Q: The target is a putative pterin-4-alpha-carbinolamine dehydratase from Pseudomonadota: MLNLCEMDISPAKKGDVALDSSNAKNLLEGLSSHWSLIDGSTKIHAEYKFKNFKKALAFVNELGSIADAAMHHPDIKLGWGYVHLDIQTHSIGGLHQADFVLAAKADKIFSDLTK

The starting minibinder is: MLIEIEVVEEGEPIKQDENTTLYPYALRVRGKGKPKEFAAILYIKKRKGKPTPRYIVILFKKEENGRYRLLSANRSDSYEETLKALEEEVLKRQ

This is the structural model for those sequences.
Amino acid sequence: MLNLCEMDISPAKKGDVALDSSNAKNLLEGLSSHWSLIDGSTKIHAEYKFKNFKKALAFVNELGSIADAAMHHPDIKLGWGYVHLDIQTHSIGGLHQADFVLAAKADKIFSDLTK
Amino acid sequence: MLIEIEVVEEGEPIKQDENTTLYPYALRVRGKGKPKEFAAILYIKKRKGKPTPRYIVILFKKEENGRYRLLSANRSDSYEETLKALEEEVLKRQ
Repeated sequence: MLNLCEMDISPAKKGDVALDSSNAKNLLEGLSSHWSLIDGSTKIHAEYKFKNFKKALAFVNELGSIADAAMHHPDIKLGWGYVHLDIQTHSIGGLHQADFVLAAKADKIFSDLTK
Repeated sequence: MLIEIEVVEEGEPIKQDENTTLYPYALRVRGKGKPKEFAAILYIKKRKGKPTPRYIVILFKKEENGRYRLLSANRSDSYEETLKALEEEVLKRQ
């Protein structure tokens, strides 16, 4: 079964180029409304809300484990009742397929934790 | 020479949220050379106050190592136009 959130996170390889704005915008449409394009379509940003810190921390731990296993990490801001994420691919100065796969996994984790 | 696009597998639809369902497909394209393998994900998104949903199709090349390489992402408010865009993207890679 091919679902964006179930794909391998395949980090950018040498020679990969950043997604153009059109492809990035269309890929964003496949993510939850928590996500937006920022910094001229070179980053994606999410804001998730939780009932408390414990839920927010659980989300960060689960996402962080996936990100670290793939060696593709978001910037994470965690506080009481919220997590904000920024994702980009530094090596290409923009967005890559891996950024959207990681974002889709974050959406899935959030959905599962807040059902 | 005819180029034929075959849907070789349809994954079960996945309800992403109350307004969005996605449909995964495995595709095989036959033309002059060896058949080529692709994958597509079609998102159908309901829109508040609109008569038609939004369609997004993401096309991937299936690599020999089993990974998927993104080729394109297209969006339309017409199912037929979305399928046409997908077909055009597949045919570009022949």

A: All structures and outcomes here are a model's predictions, plausible but unconfirmed by measurement.

Q: Say what F60L/R67Y/A73M does to the interaction with the target.

A: Binder F60 rests on target L2 and M7, and R67 grazes target D8 and S10. Binder A73 lies against target N26 and L27, its backbone hydrogen-bonding to N23 and N26. The swaps greatly loosen the predicted interaction, leaving no reliable placement for the binder. Methionine may crowd alanine's close fit, though any of the three could contribute.

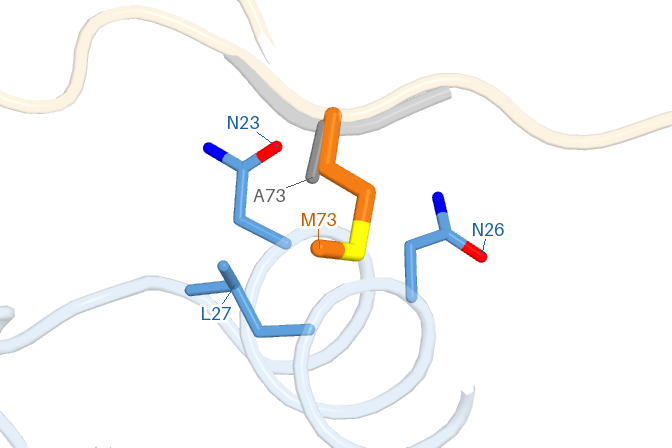
A73M overlaid on the earlier pose near target N23, N26 and L27, with the old side chain gray, the new orange and target residues blue. Dashes in these pictures mark polar contacts in a single prediction; the description keeps to bonds found in a majority of the models.

Q: How does A40L/K45P/N74D look for binding?

A: Binder K45 forms a salt bridge and a hydrogen bond with target E29, N74 skims target N26, and A40 has no regular partner. The outlook is poor: predicted binding deteriorates sharply. P45 hardly reaches E29, and binder R54 and I56 lose it too. Proline lacks a backbone NH and may distort this strand.

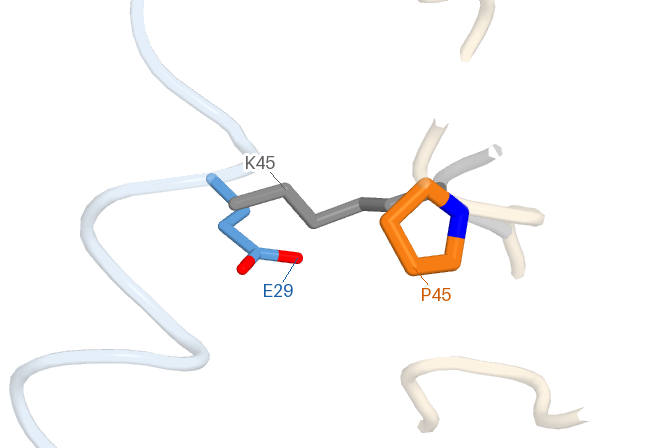
K45P near target E29, with the old binder overlaid on the new pose.

Q: Assess whether K34S/T52K/E88K damages binding.

A: Binder K34 and T52 sit in loops and E88 in the helix, all without lasting target contact. It doesn't; predicted binding is stable. The replacements also stay clear of the target, which probably explains the tolerance. The starting sequence remains the working design.

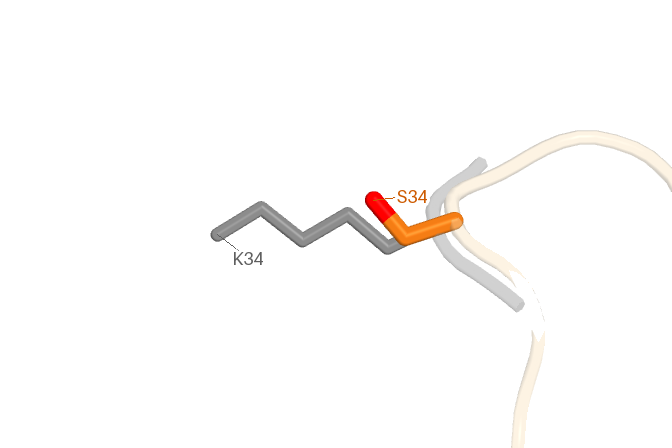
K34S, with no target residue near enough to draw.

Q: Would I41V/Y68Q/A73L be worth keeping for binding?

A: Binder I41 leans on target L2 and N3. Y68 covers target L2 and M7 and bonds through its backbone to Q97, while A73 adjoins the target's N23–L27 stretch. No, predicted binding declines steeply, and no convincing complex emerges. Reduced hydrophobic cover around L2 and extra bulk at binder position 73 are both plausible causes.

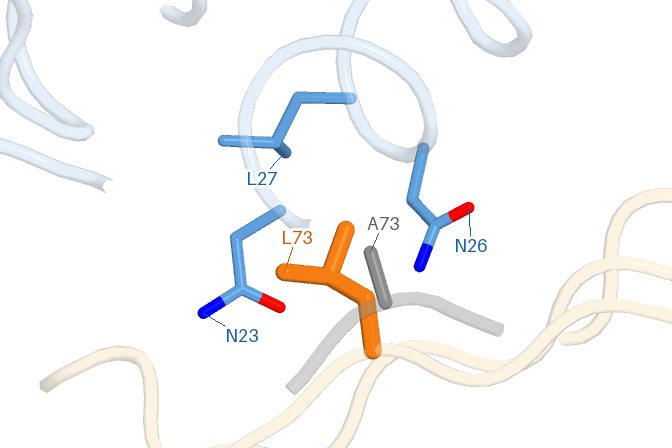
A73L beside target N23, N26 and L27.

Q: Is binding impaired by L22K/I56T/R67K?

A: Binder L22 brushes target N3, I56 sits against target E29, and R67 lightly meets target D8 and S10. Yes, the model has it impaired. K22 hydrogen-bonds to N3, T56 touches N26 and E29, and K67 reaches D8, but binder I14 and I41 both leave N3. The new polar contacts may not repay the lost packing.

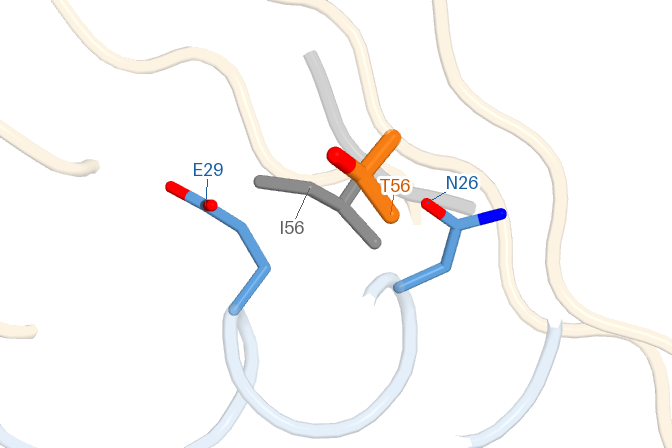
I56T beside target N26 and E29.

Q: How would you describe the impact of E12W/I14M/F60L?

A: Binder E12, in a loop, just reaches target M1; I14 meets target N3, and F60 covers target L2 and M7. The predicted impact is strongly negative. All three replacements keep the same partners, so the contacts don't explain it. F60L is shared with the first trial, suggesting, without proof, that the aromatic ring matters.

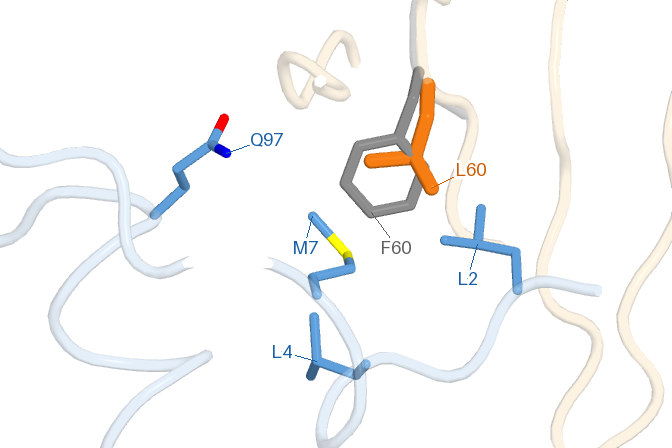
F60L among target L2, L4, M7 and Q97.

Q: Say what A39L/Y43F/I56E does to the interaction.

A: Binder A39 grazes target L2, Y43 lies over target G30, and I56 touches target E29. The predicted interaction becomes far looser, with no dependable binding arrangement. A glutamate beside E29 could repel it, although the missing tyrosine hydroxyl and the added leucine are also suspects.

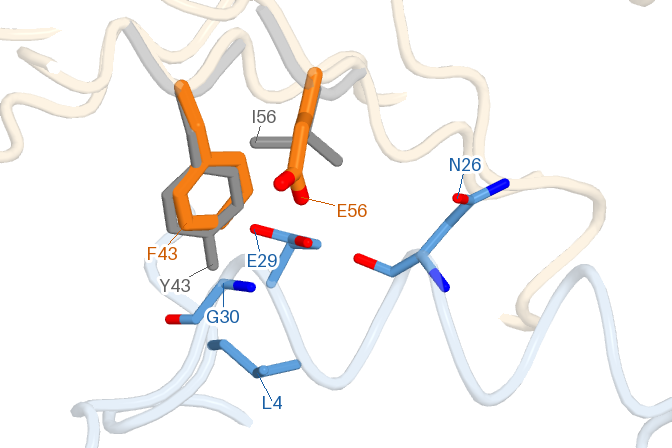
I56E and Y43F overlaid on the earlier pose near target L4, N26, E29 and G30.

Q: How does I41Q/I56M/I58V look?

A: These binder isoleucines lie on neighboring strands: I41 against target L2 and N3, I56 against E29, and I58 against L27. It looks poor, with a large predicted loss. Q41 hydrogen-bonds to L2's backbone, M56 touches N26 and E29, and V58 retains L27. However, binder K45 loses its bonds to E29, and F60 slips off L2. Reshaping three central side chains may unsettle their neighbors.

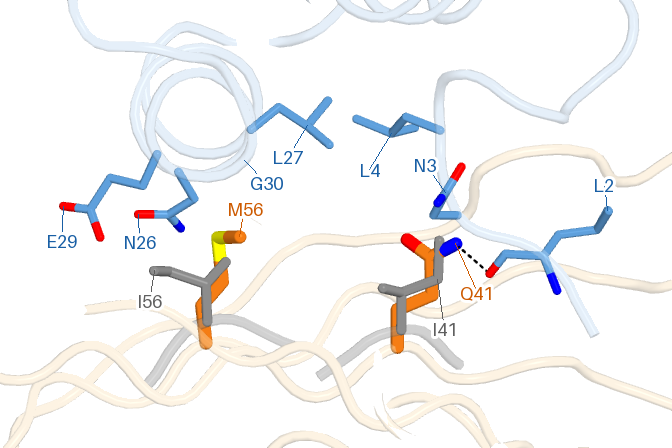
I41Q and I56M with target L2, N3, L4, N26, L27, E29 and G30.

Q: Assess whether T52K/E63D/R75A damages binding.

A: Binder R75 presses against target E29 and forms a salt bridge with it; T52 and E63 have no regular target partner. It doesn't; predicted binding improves, and this becomes the working design. A75 settles against target N26, while K52 and D63 stay out of contact. Both R75's and binder K45's salt bridges to E29 disappear, leaving R54's. A compact side chain may fit the target helix better, though R75A is not tested alone.

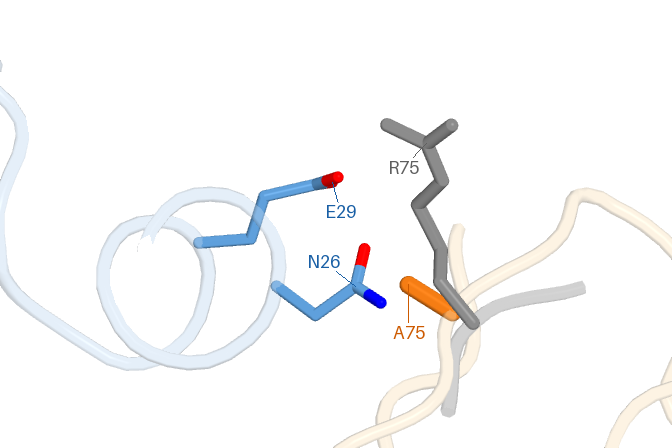
R75A beside target N26 and E29.

Q: If I14K/P24R/A73I were adopted, would it be worth keeping?

A: Binder I14 contacts target N3, P24 rests on target M1 and L2, and A73 nestles against target N26 and L27. No, predicted binding falls heavily, and the model cannot place the binder with confidence. Charges may suit the target's largely hydrophobic N-terminus badly, and position 73 again carries extra bulk.

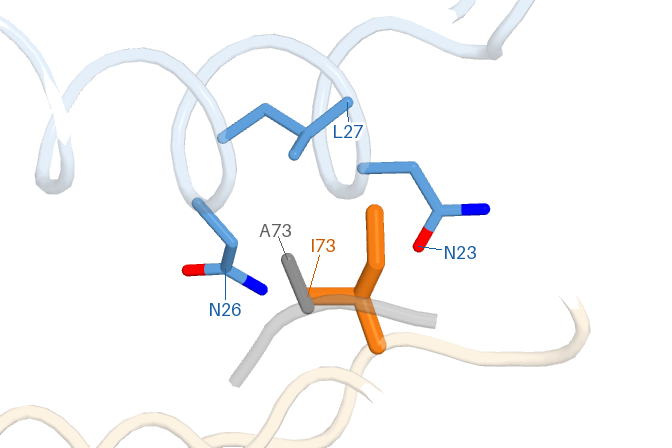
A73I beside target N23, N26 and L27.

Q: Is binding impaired by R54T/I58V/L70M?

A: Binder R54 pairs with target E29's charge. I58 and L70 both touch target L27, and L70 also meets Q97, bonding to it through its backbone. Yes, severely, in the prediction. T54 loses target contact, though binder K45 resumes its salt bridge. V58 keeps L27; M70 keeps L27 and the backbone bond but trades packing against Q97 for target L19. Binder A73 leaves L27. A poorer fit around L27 and the lost arginine could both matter.

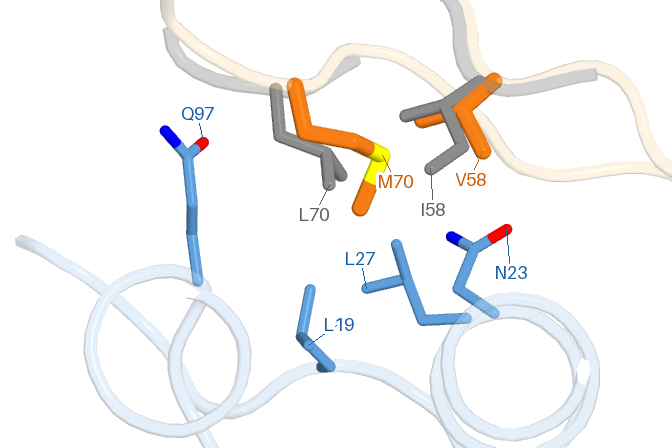
L70M and I58V with target L19, N23, L27 and Q97.

Q: How would you describe the impact of E10R/Q16R/A75G?

A: Binder Q16 hydrogen-bonds to target G30's backbone, A75 touches target N26, and E10 has no consistent partner. The impact is negative, most likely. R16 bonds to both G30 and L31 of the target, R10 stays out of contact, and G75 scarcely reaches N26. Losing alanine's methyl group, or making its strand more flexible, may outweigh the added bond.

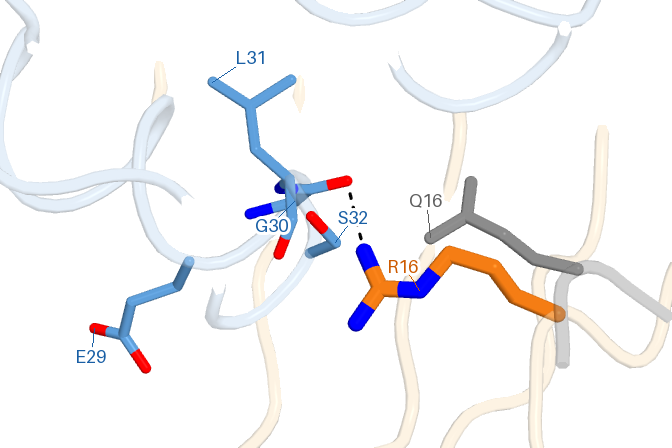
Q16R near target E29, G30, L31 and S32.

Q: Say what P24G/Y68R/L71Y does to the interaction.

A: Binder P24 sits on target M1 and L2, Y68 touches target L2 and bonds through its backbone to Q97, and L71 skims target N23. It loosens the modelled interaction. R68 preserves both contacts, but G24 only grazes L2, and Y71 has no lasting partner. Binder R69 also ends up near target K13. Thinner cover of the N-terminus and repulsion between those positive charges are possible reasons.

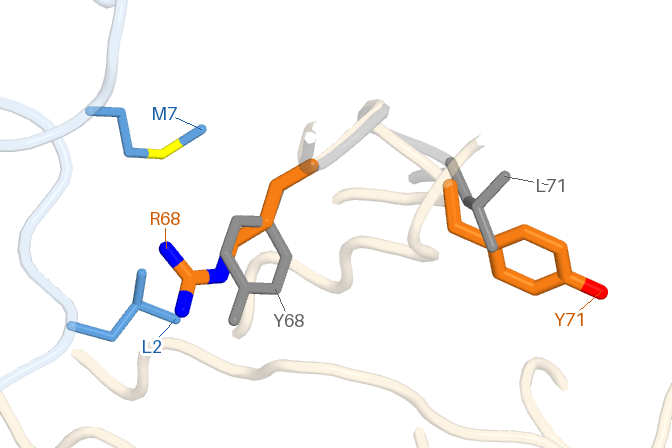
Y68R and L71Y with target L2 and M7.

Q: How does K15E/K34S/E88K look for binding?

A: None of these binder residues, including K15 next to Q16 on its strand, holds a contact with the target. It looks promising: predicted binding improves, making this the working design. E15 just brushes target S111. Binder Q16 gains target S32 and a bond to L31's backbone, and Y43 hydrogen-bonds to target N3, which I14 releases. K34S/E88K was part of the neutral third trial, so K15E may be acting indirectly, perhaps by repositioning its strand, but it is not isolated here.

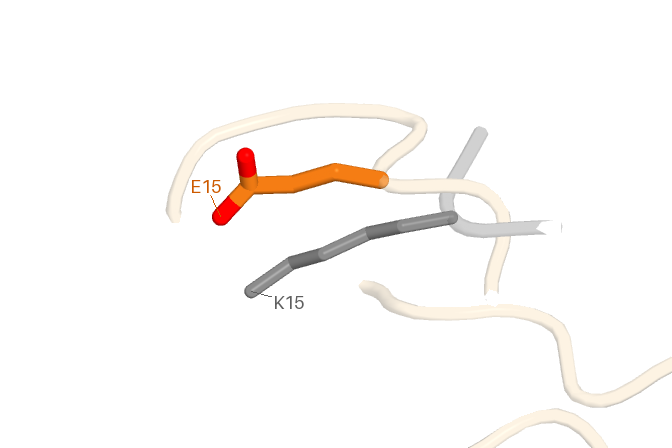
K15E with the old binder overlaid on the new pose and no target residue near enough to draw.

Q: Assess whether R54Q/A73M/N74F damages binding.

A: Binder R54 makes the salt bridge to target E29, A73 packs and hydrogen-bonds along the target's N23–L27 stretch, and N74 grazes N26. It does; predicted binding suffers, and the binder shifts. Q54 touches E29 without a charge pair, and F74 still only grazes N26. M73 reaches target L4 and L27 but loses both backbone bonds, consistent with a larger side chain pushing the strand away.

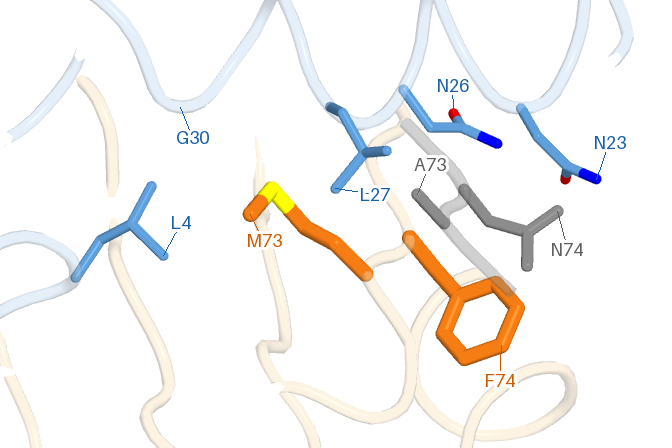
A73M and N74F with target L4, N23, N26, L27 and G30.

Q: Would Q16L/A40I/I41E be worth keeping?

A: Binder Q16 bonds to the backbone of target G30 and L31 and touches S32. A40 skims target L2, and I41 covers L2, N3 and L4. Not especially; predicted binding barely changes, so the working design stays. L16 lies against G30 through S32, I40 makes no regular contact, and E41 touches L2 and bonds to its backbone. Binder Y43 loses its bond to N3, while D17 gains one to target S33's backbone. Gains and losses may simply cancel.

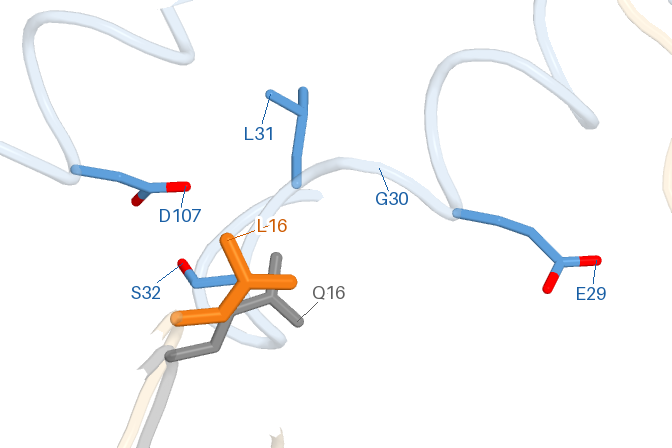
Q16L with target E29, G30, L31, S32 and D107.

Q: Which design comes out best overall?

A: The one carrying T52K/E63D/R75A and K15E/K34S/E88K. It is predicted to bind far better than the start, with a confidently modelled interface: MLIEIEVVEEGEPIEQDENTTLYPYALRVRGKGSPKEFAAILYIKKRKGKPKPRYIVILFKKDENGRYRLLSANASDSYEETLKALEKEVLKRQ

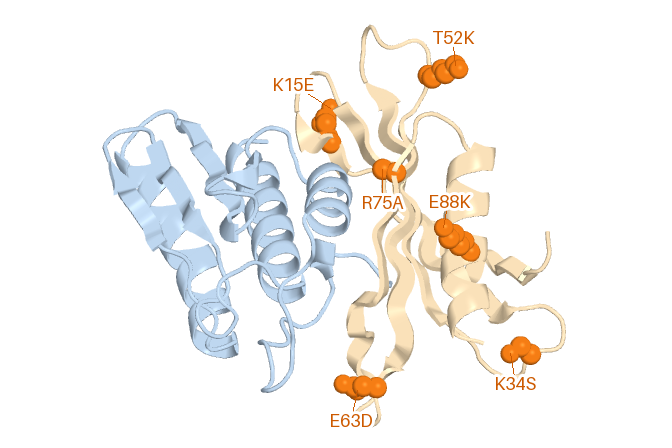
The final complex, with the target pale blue, the binder pale orange and the changed side chains as orange spheres.

Q: What does this target want from a binder?

A: Every trial combines swaps, so individual preferences are inferences. The predictions favor a sheet that covers the target's N-terminus and its helix around L27. Binder P24, I41, Y43, F60 and Y68 supply mostly hydrophobic and aromatic cover for target M1 through M7, with I56, I58 and L70 fitting against E29 and L27. The backbones of binder Y68 and L70 bond to target Q97, and that of A73 to N23 and N26.

Alanine is favored at binder positions 73 and 75. One salt bridge to target E29, from R54, appears sufficient, alongside K45's hydrogen bond. Binder Q16, next to E15, holds the target's G30–S32 stretch, although positions 16 and 41 tolerate a change of polarity in at least one combination.

The predictions argue against bulk at binder position 73, glycine at 24 or 75, proline at 45, an acid at 56, shortening I58, and giving up R54 or the rings at 60 and 68.